The binder covers a varied surface on its target, a DUF2087 domain-containing protein from Actinomycetes. A cluster of lysines and arginines lies beside a hydrophobic patch, and the site continues along a C-terminal loop where serines and glycines lead into a valine and a leucine.

Target sequence: MTSADAARVVAQFLDADGALHTIPTKRRKQLLVLDHVVQAFELGVVYPEVEVNAVLRRFHPDVAALRRYLVDDGFLTREASRYWRSGGSVALD

The starting design is a minibinder of 78 residues: QSELEDLWEANFHAINRLKYLILALRKAGPAGKRIAKKLKPVLKQLQENQAELTEAEEEEEAEEEKEKKKKGLKKKNQ

Backbone model:
């Protein structure tokens, strides 16, 4: 699957503002959407929960659910109330 | 979740872990750069496998939709 193919799948779940109008139930599509969302977080940065919530609010009103999905699937790692990006696609160049 | 979904997910994560390994190796001097170069064909193969797994899942989804139509299921709200 190319990054263009992944972008086409993700676009099905985005509105004109780039927010998610739904979180997919099919696992493949869900992982691609979570990968898209986690790109808003910089590698090597530690975020307090309030900043994670501020970023996620752009994507979906149920911030807690979205944050839990990202942690459960290894895109973010949480220790206490601190988070960092630990997964998702990266560019090799 | 079907076995195809499990395999797709495992391969998705394998691709991303391999990319992180390649990035780290490129920073580990000449030996690391040599190893990273040797891993690029492996990455390409995993990406091709991912395309095959995606096609297989799409075929399964299409078959599921045909079965729903054959059983005459009523439309539901989205």
């Amino acid at each position: 699957m190319t990054s263009a193919d992944a972008a086409r799948v993700v676009a099905q779940f985005l509105d004109a503002d780039g927010a998610l109008h739904t979180i997919p139930t099919k696992r493949r599509k869900q992982l691609l959407v979570l990968d898209h969302v986690v790109q808003a977080f910089e590698l090597g940065v530690v975020y307090p929960e309030v900043e994670v919530n501020a970023v996620l609010r752009r994507f979906h009103p149920d911030v807690a659910a979205l944050r839990r999905y990202l942690v459960d699937d290894g895109f973010l790692t949480r220790e206490a109330s601190r988070y960092w990006r630990s997964g998702g696609s990266v560019a090799l160049d | 979740q079907s076995e195809l979904e499990d395999l797709w997910e495992a391969n998705f994560h394998a691709i991303n872990r391999l990319k992180y390994l390649i990035l780290a190796l490129r920073k580990a001097g000449p030996a690391g750069k040599r190893i990273a170069k040797k891993l690029k064909p492996v990455l390409k193969q995993l990406q091709e496998n991912q395309a095959e797994l995606t096609e297989a899942e799409e075929e399964e989804e299409a078959e599921e939709e045909k079965e729903k139509k054959k059983k005459g299921l009523k439309k539901k709200n989205q």

All structures and binding outcomes described here are computed predictions, and none has been measured in an experiment.

On the binder's first helix, W8 rests against target R28, L31 and L32, and F12 against target L31, D35 and F75. Later turns of this helix follow the target's C-terminal loop, while the second helix presents glutamates to target K26 and R28. Each mutant is made from the best design so far, called the reference, and compared with it. Replacements always name binder residues.

The first mutant is K19R+Y20E. Binder K19 lies against target V90 and L92, while Y20 touches target L43 and V90 and hydrogen-bonds to the backbone of G88. The pair likely leaves complex formation unaffected. The arginine keeps only the L92 contact and the glutamate merely grazes the loop, but binder E57 gains a salt bridge to target K26, which may offset the losses.

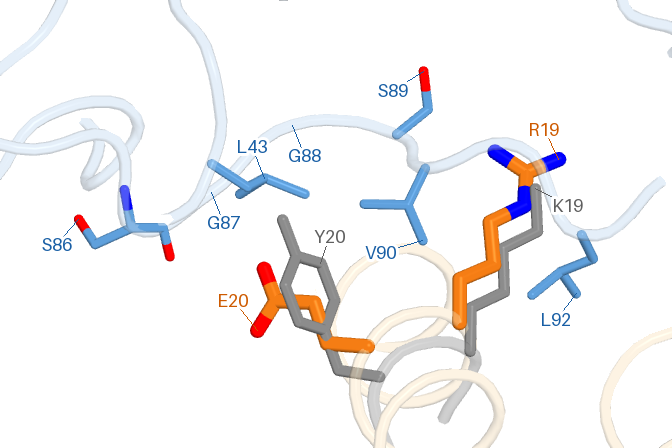
Y20E and K19R near target G88, V90 and L92, with old side chains in gray, new ones in orange and target residues in blue. The close-ups each come from a single predicted structure, whose polar contacts are dashed; a bond that most other predictions lack is treated as absent in the text.

Y20L+E58D replaces the same tyrosine and shortens a glutamate that only brushes target R28. This variant is predicted to bind about as tightly as the reference. The leucine keeps the contact with target L43, the aspartate pairs with R28, and binder R17 bonds to the backbone of target S86. The tyrosine's own hydrogen bond appears replaceable.

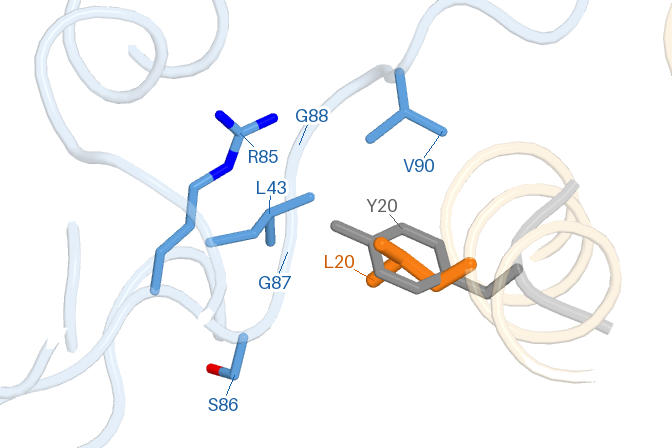
Y20L with target L43, S86, G88 and V90.

E9K+E58R reverses two charges. Binder E9 touches target L31 and pairs with R27, though it also sits near the acidic D73; binder E58 is at the edge of target R28. The predicted strength of binding persists. Both new side chains face a target arginine, but the lysine forms a salt bridge with D73, and binder H13 bonds to that residue's backbone. These gains may balance the repulsion.

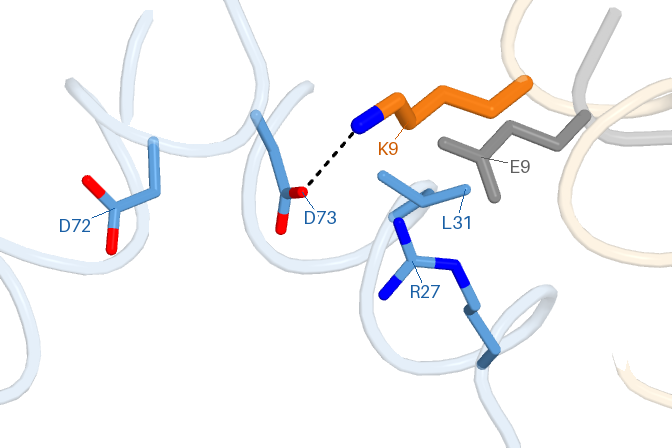
E9K among target R27, L31 and D73.

In Q1G+A51D, the original glutamine has no lasting contact and the alanine scarcely reaches target M1. Complex formation is likely unaffected. The aspartate hydrogen-bonds to the M1 backbone while binder Q47 loses its bond to that residue, which suggests an even exchange.

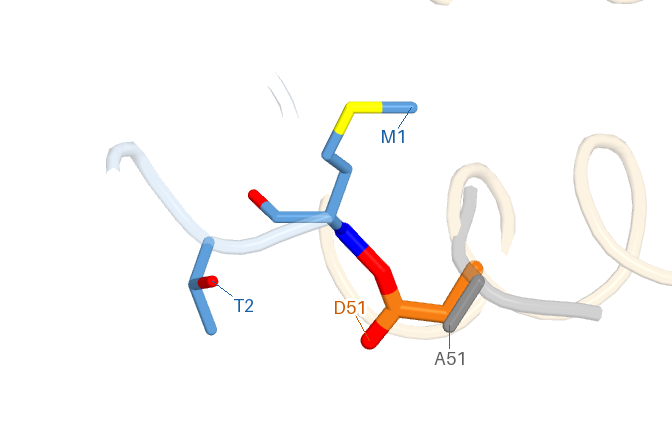
A51D beside target M1 and T2.

Q1F+E9Y changes the free terminal glutamine and the glutamate paired with target R27. The modelled complex is less tight than that of the reference. The tyrosine lies against target R27, L31 and D73, and the phenylalanine finds no steady partner. Unlike glutamate or lysine, tyrosine cannot form a salt bridge with either charged neighbor, a plausible reason for the decline.

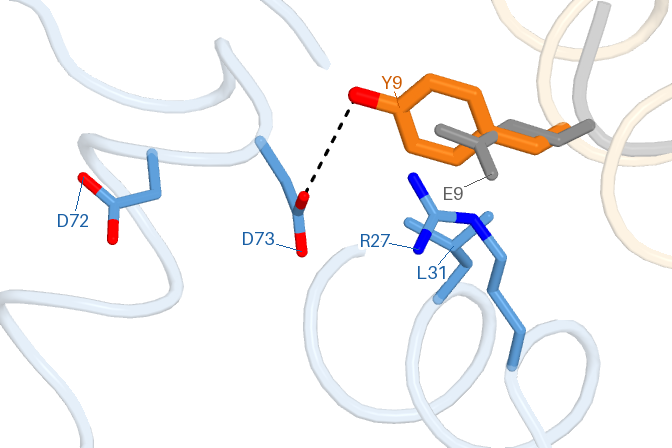
E9Y with target R27, L31, D72 and D73.

E58L+E64D alters two glutamates that lightly touch target R28 and K26, respectively. The computed strength of binding holds. The leucine remains marginal, the aspartate makes no steady contact, and binder E57 picks up a salt bridge to K26. Neither replaced side chain seems to contribute much, and the starting design is still the reference.

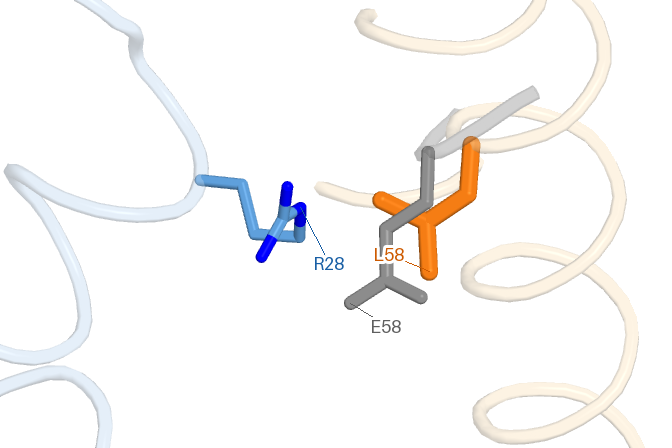
E58L next to target R28.

Y20R+E57V exchanges the tyrosine that meets target L43, G88 and V90, along with a glutamate salt-bridged to target R28. The pair likely favors complex formation, and this mutant becomes the reference. The arginine touches V90 and bonds to the backbone of target S86, the valine still leans on R28, and binder K19 gains a hydrogen bond to target S89. The new bonds to the loop may outweigh the lost salt bridge, although the two replacements cannot be judged separately.

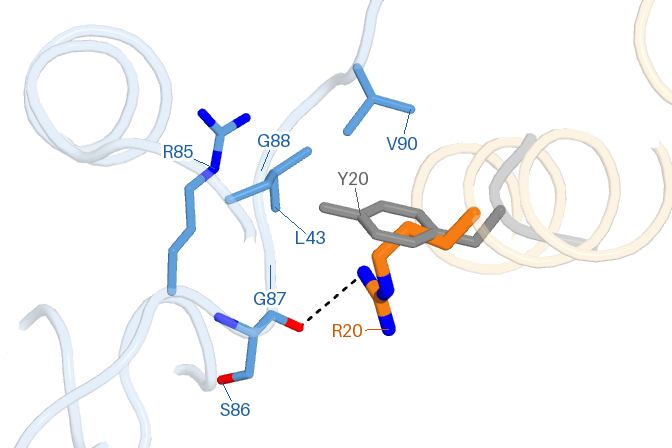
Y20R with target L43, S86, G88 and V90.

In K19Q+K40R, the first lysine bonds to target S89 and touches L92, while the second has no regular partner. The variant is predicted to bind more tightly than the reference, and both replacements are carried forward. The glutamine fits against target S89, V90 and L92 and hydrogen-bonds to the V90 backbone. The arginine reaches L92 and pairs with target D93. A neutral amide is well suited to the exposed peptide groups of a loop, but either replacement could be responsible.

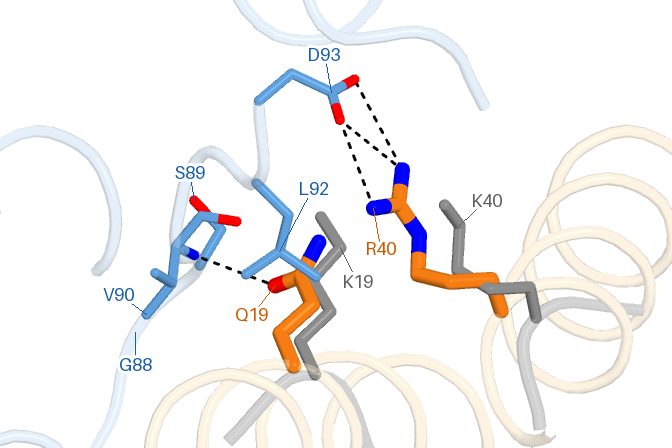
K19Q and K40R along target S89, V90, L92 and D93.

E5L+E9M puts hydrophobic side chains in place of glutamates paired with target K26 and R27, respectively. The expected strength of binding shrinks. The leucine settles on target R28 and the methionine on R27 and L31. Contact with the aliphatic stems of the arginines apparently does not repay the loss of two salt bridges.

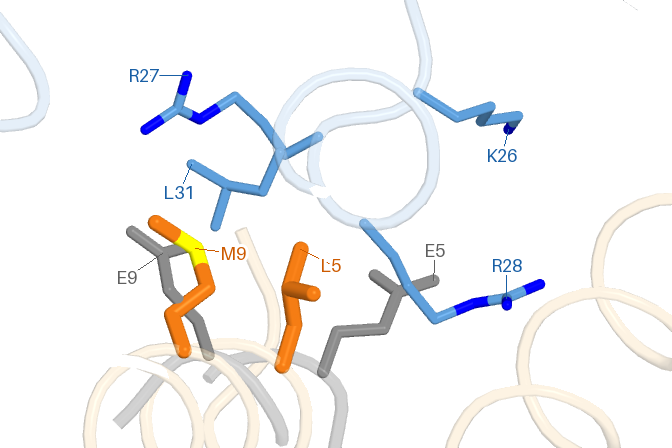
E9M and E5L facing target K26, R27, R28 and L31.

N16Q+Q19K lengthens an asparagine lying on target G88 and S89 and restores lysine where glutamine bonds to the target V90 backbone. The pair likely disfavors complex formation, and by a wide margin. Binder Q16 adds a hydrogen bond to the S89 backbone, but the lysine, though touching target V90 and L92, lacks the backbone bond and the S89 contact. That loss may contribute, yet the contacts do not readily explain so large a decline.

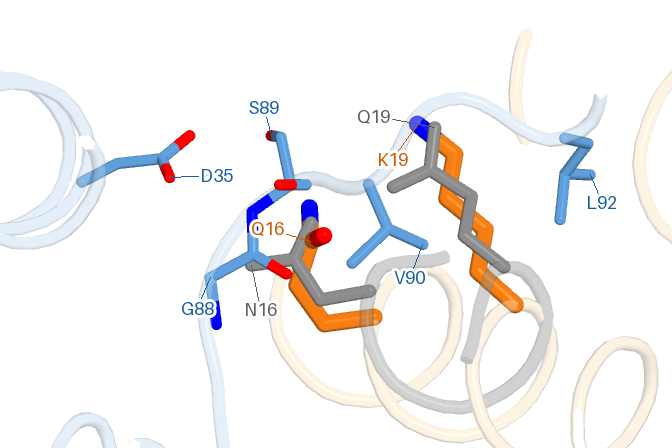
Q19K and N16Q near target G88, S89, V90 and L92.

H13F+V57D changes a histidine that skims target L31 and D73 and the valine resting on target R28. The modelled complex is tighter, so this mutant takes over as the reference. The phenylalanine joins binder W8 and F12 around L31, and the aspartate bridges target K26 and R28. Binder E5 also gains hydrogen bonds to the backbone of target R27 and R28. Fuller burial of the leucine and better charge matching are both reasonable explanations.

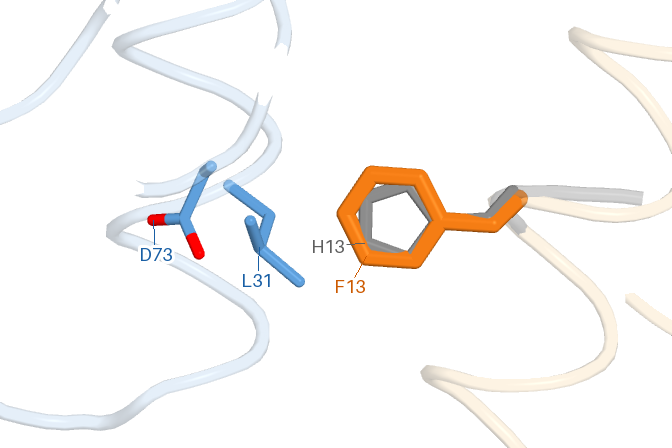
H13F beside target L31 and D73.

Q19K+T54N again replaces the glutamine bonded to target V90, now together with a threonine that touches target M1. The predicted strength of binding falls. The asparagine keeps the M1 contact and adds a hydrogen bond to target R28, while the lysine bonds to target S89 instead of the V90 backbone. Two declines now share Q19K, which points to glutamine as the better fit, although that replacement never appears alone.

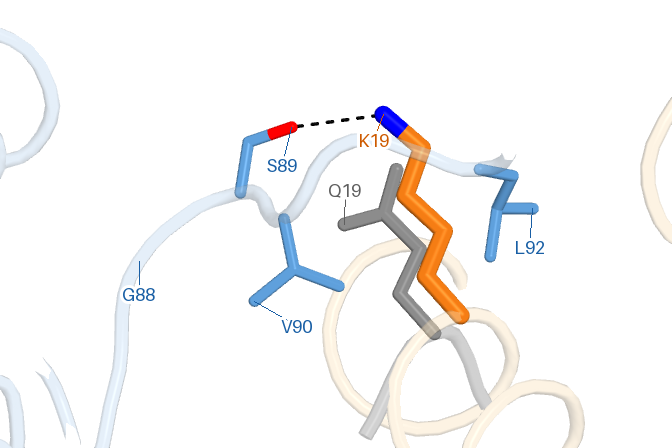
Q19K with target S89, V90 and L92.

In E5I+F12V, the glutamate pairs with target K26 and bonds to the neighboring backbone, and the phenylalanine sits against target L31, D35 and F75. Complex formation is likely to be strongly disfavored. The isoleucine lies on target R27 and R28 without polar bonds, the valine makes no lasting contact, and binder F13 comes away from L31. Valine is probably too short to fill the ring's place, and the lost bonds at position 5 may add to the cost.

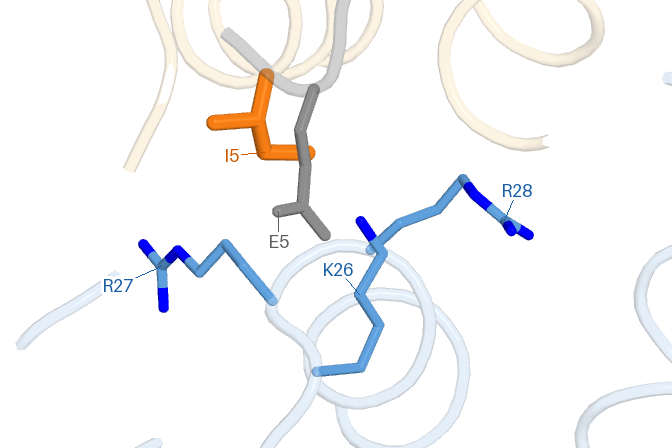
E5I next to target K26, R27 and R28.

R40K+D57V reverts two residues that form salt bridges, the arginine with target D93 and the aspartate with target K26 and R28. The variant is computed to bind about as tightly as the reference, which is retained. The lysine only grazes target L92, the valine rests on R28, and binder E5 loses its backbone bonds. These polar contacts therefore look dispensable, suggesting that binder Q19 and F13 account for more of the earlier gains than R40 and D57 do.

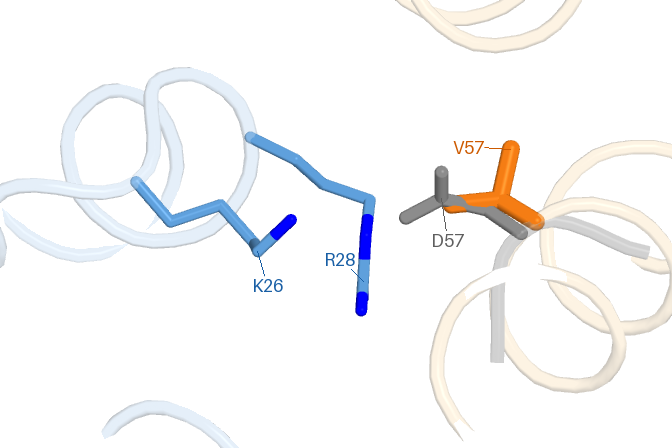
D57V with target K26 and R28.

Q1L+R20P replaces a glutamine that now touches target R27 and an arginine lying against target S86. The expected strength of binding diminishes. The leucine has no steady partner, the proline hardly reaches target V90, and binder E5 again loses its backbone bonds. Proline lacks the amide hydrogen that a helix uses, so it may disturb the first helix where other replacements were tolerated.

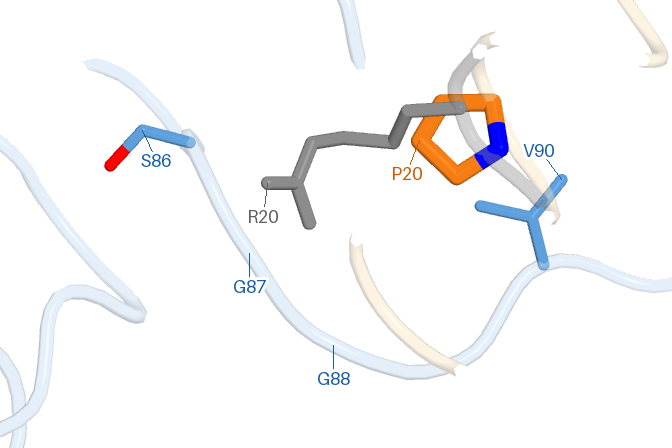
R20P near target S86, G87, G88 and V90.

In I22Q+E61M, the isoleucine rests on target L92, and the glutamate touches target K26 while pairing with R28 and K29. The two replacements likely disfavor complex formation. The glutamine still meets L92 and the methionine K26, but both salt bridges are gone. The cost could come from the missing charge, from setting a polar amide against a leucine, or from both.

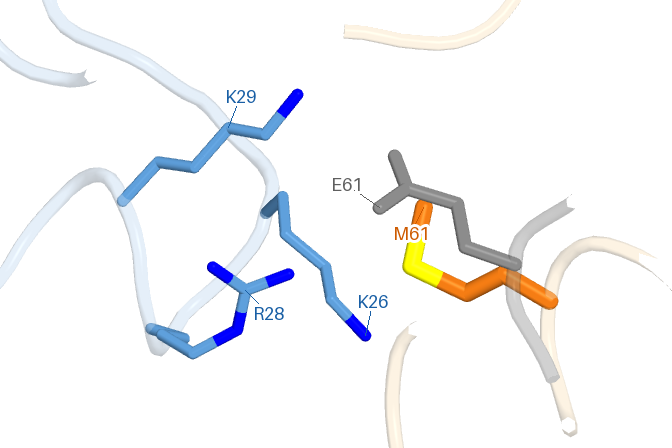
E61M among target K26, R28 and K29.

E9Y+E58R replaces glutamates that, in this reference, pair with target R27 and R28, respectively. The variant is predicted to bind far less tightly. The tyrosine touches target L31 and bonds to the backbone of D73, the new arginine confronts R28, and binder F12 loses its contact with L31. E58R was tolerated earlier, when E58 had no salt bridge to lose and the accompanying lysine formed one. Here two ion pairs disappear and a repulsion is added, which may explain the difference.

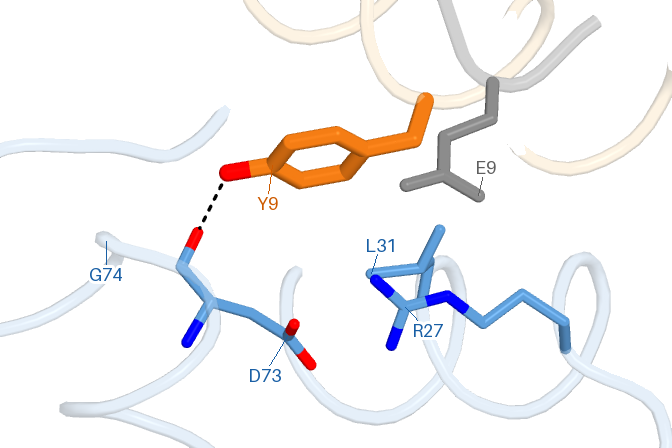
E9Y with target R27, L31, D73 and G74.

The best design overall is the reference established by H13F+V57D. It differs from the start by H13F+K19Q+Y20R+K40R+E57D and is predicted to bind much more strongly, with a confidently modelled interface.

Final sequence: QSELEDLWEANFFAINRLQRLILALRKAGPAGKRIAKKLRPVLKQLQENQAELTEADEEEEAEEEKEKKKKGLKKKNQ

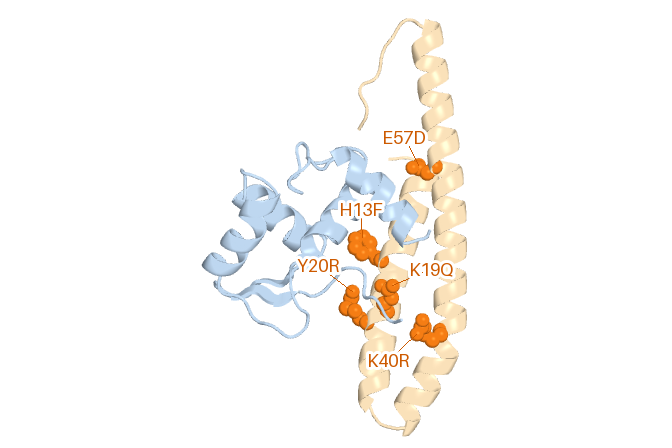
The whole final complex, with the target in pale blue, the binder in pale orange and the side chains that differ from the start as orange spheres.

The predictions favor a binder that matches each part of this surface with its own chemistry. Around target L31, they favor large aromatic side chains, supplied by binder W8, F12 and F13, although W8 is never varied. Along the target's C-terminal loop, they favor glutamine at binder position 19, where it can bond to the V90 backbone, with the aliphatic I22 and L23 covering target L92. Binder position 20 accepts several kinds of side chain and holds arginine in the best design.

Opposite the basic run from target K26 to K29, the predictions favor acidic residues, particularly at binder positions 5, 9 and 61. Position 9 can also accommodate a lysine that pairs with target D73, and the salt bridges from binder positions 40 and 57 appear optional. Because every mutant carries two replacements, these assignments remain inferences. On that footing, the choices to avoid in the binder are a small side chain at 12, lysine in place of glutamine at 19, proline at 20, tyrosine at 9, possibly a polar residue at 22, and hydrophobic replacements for the glutamates at 5, 9 and 61.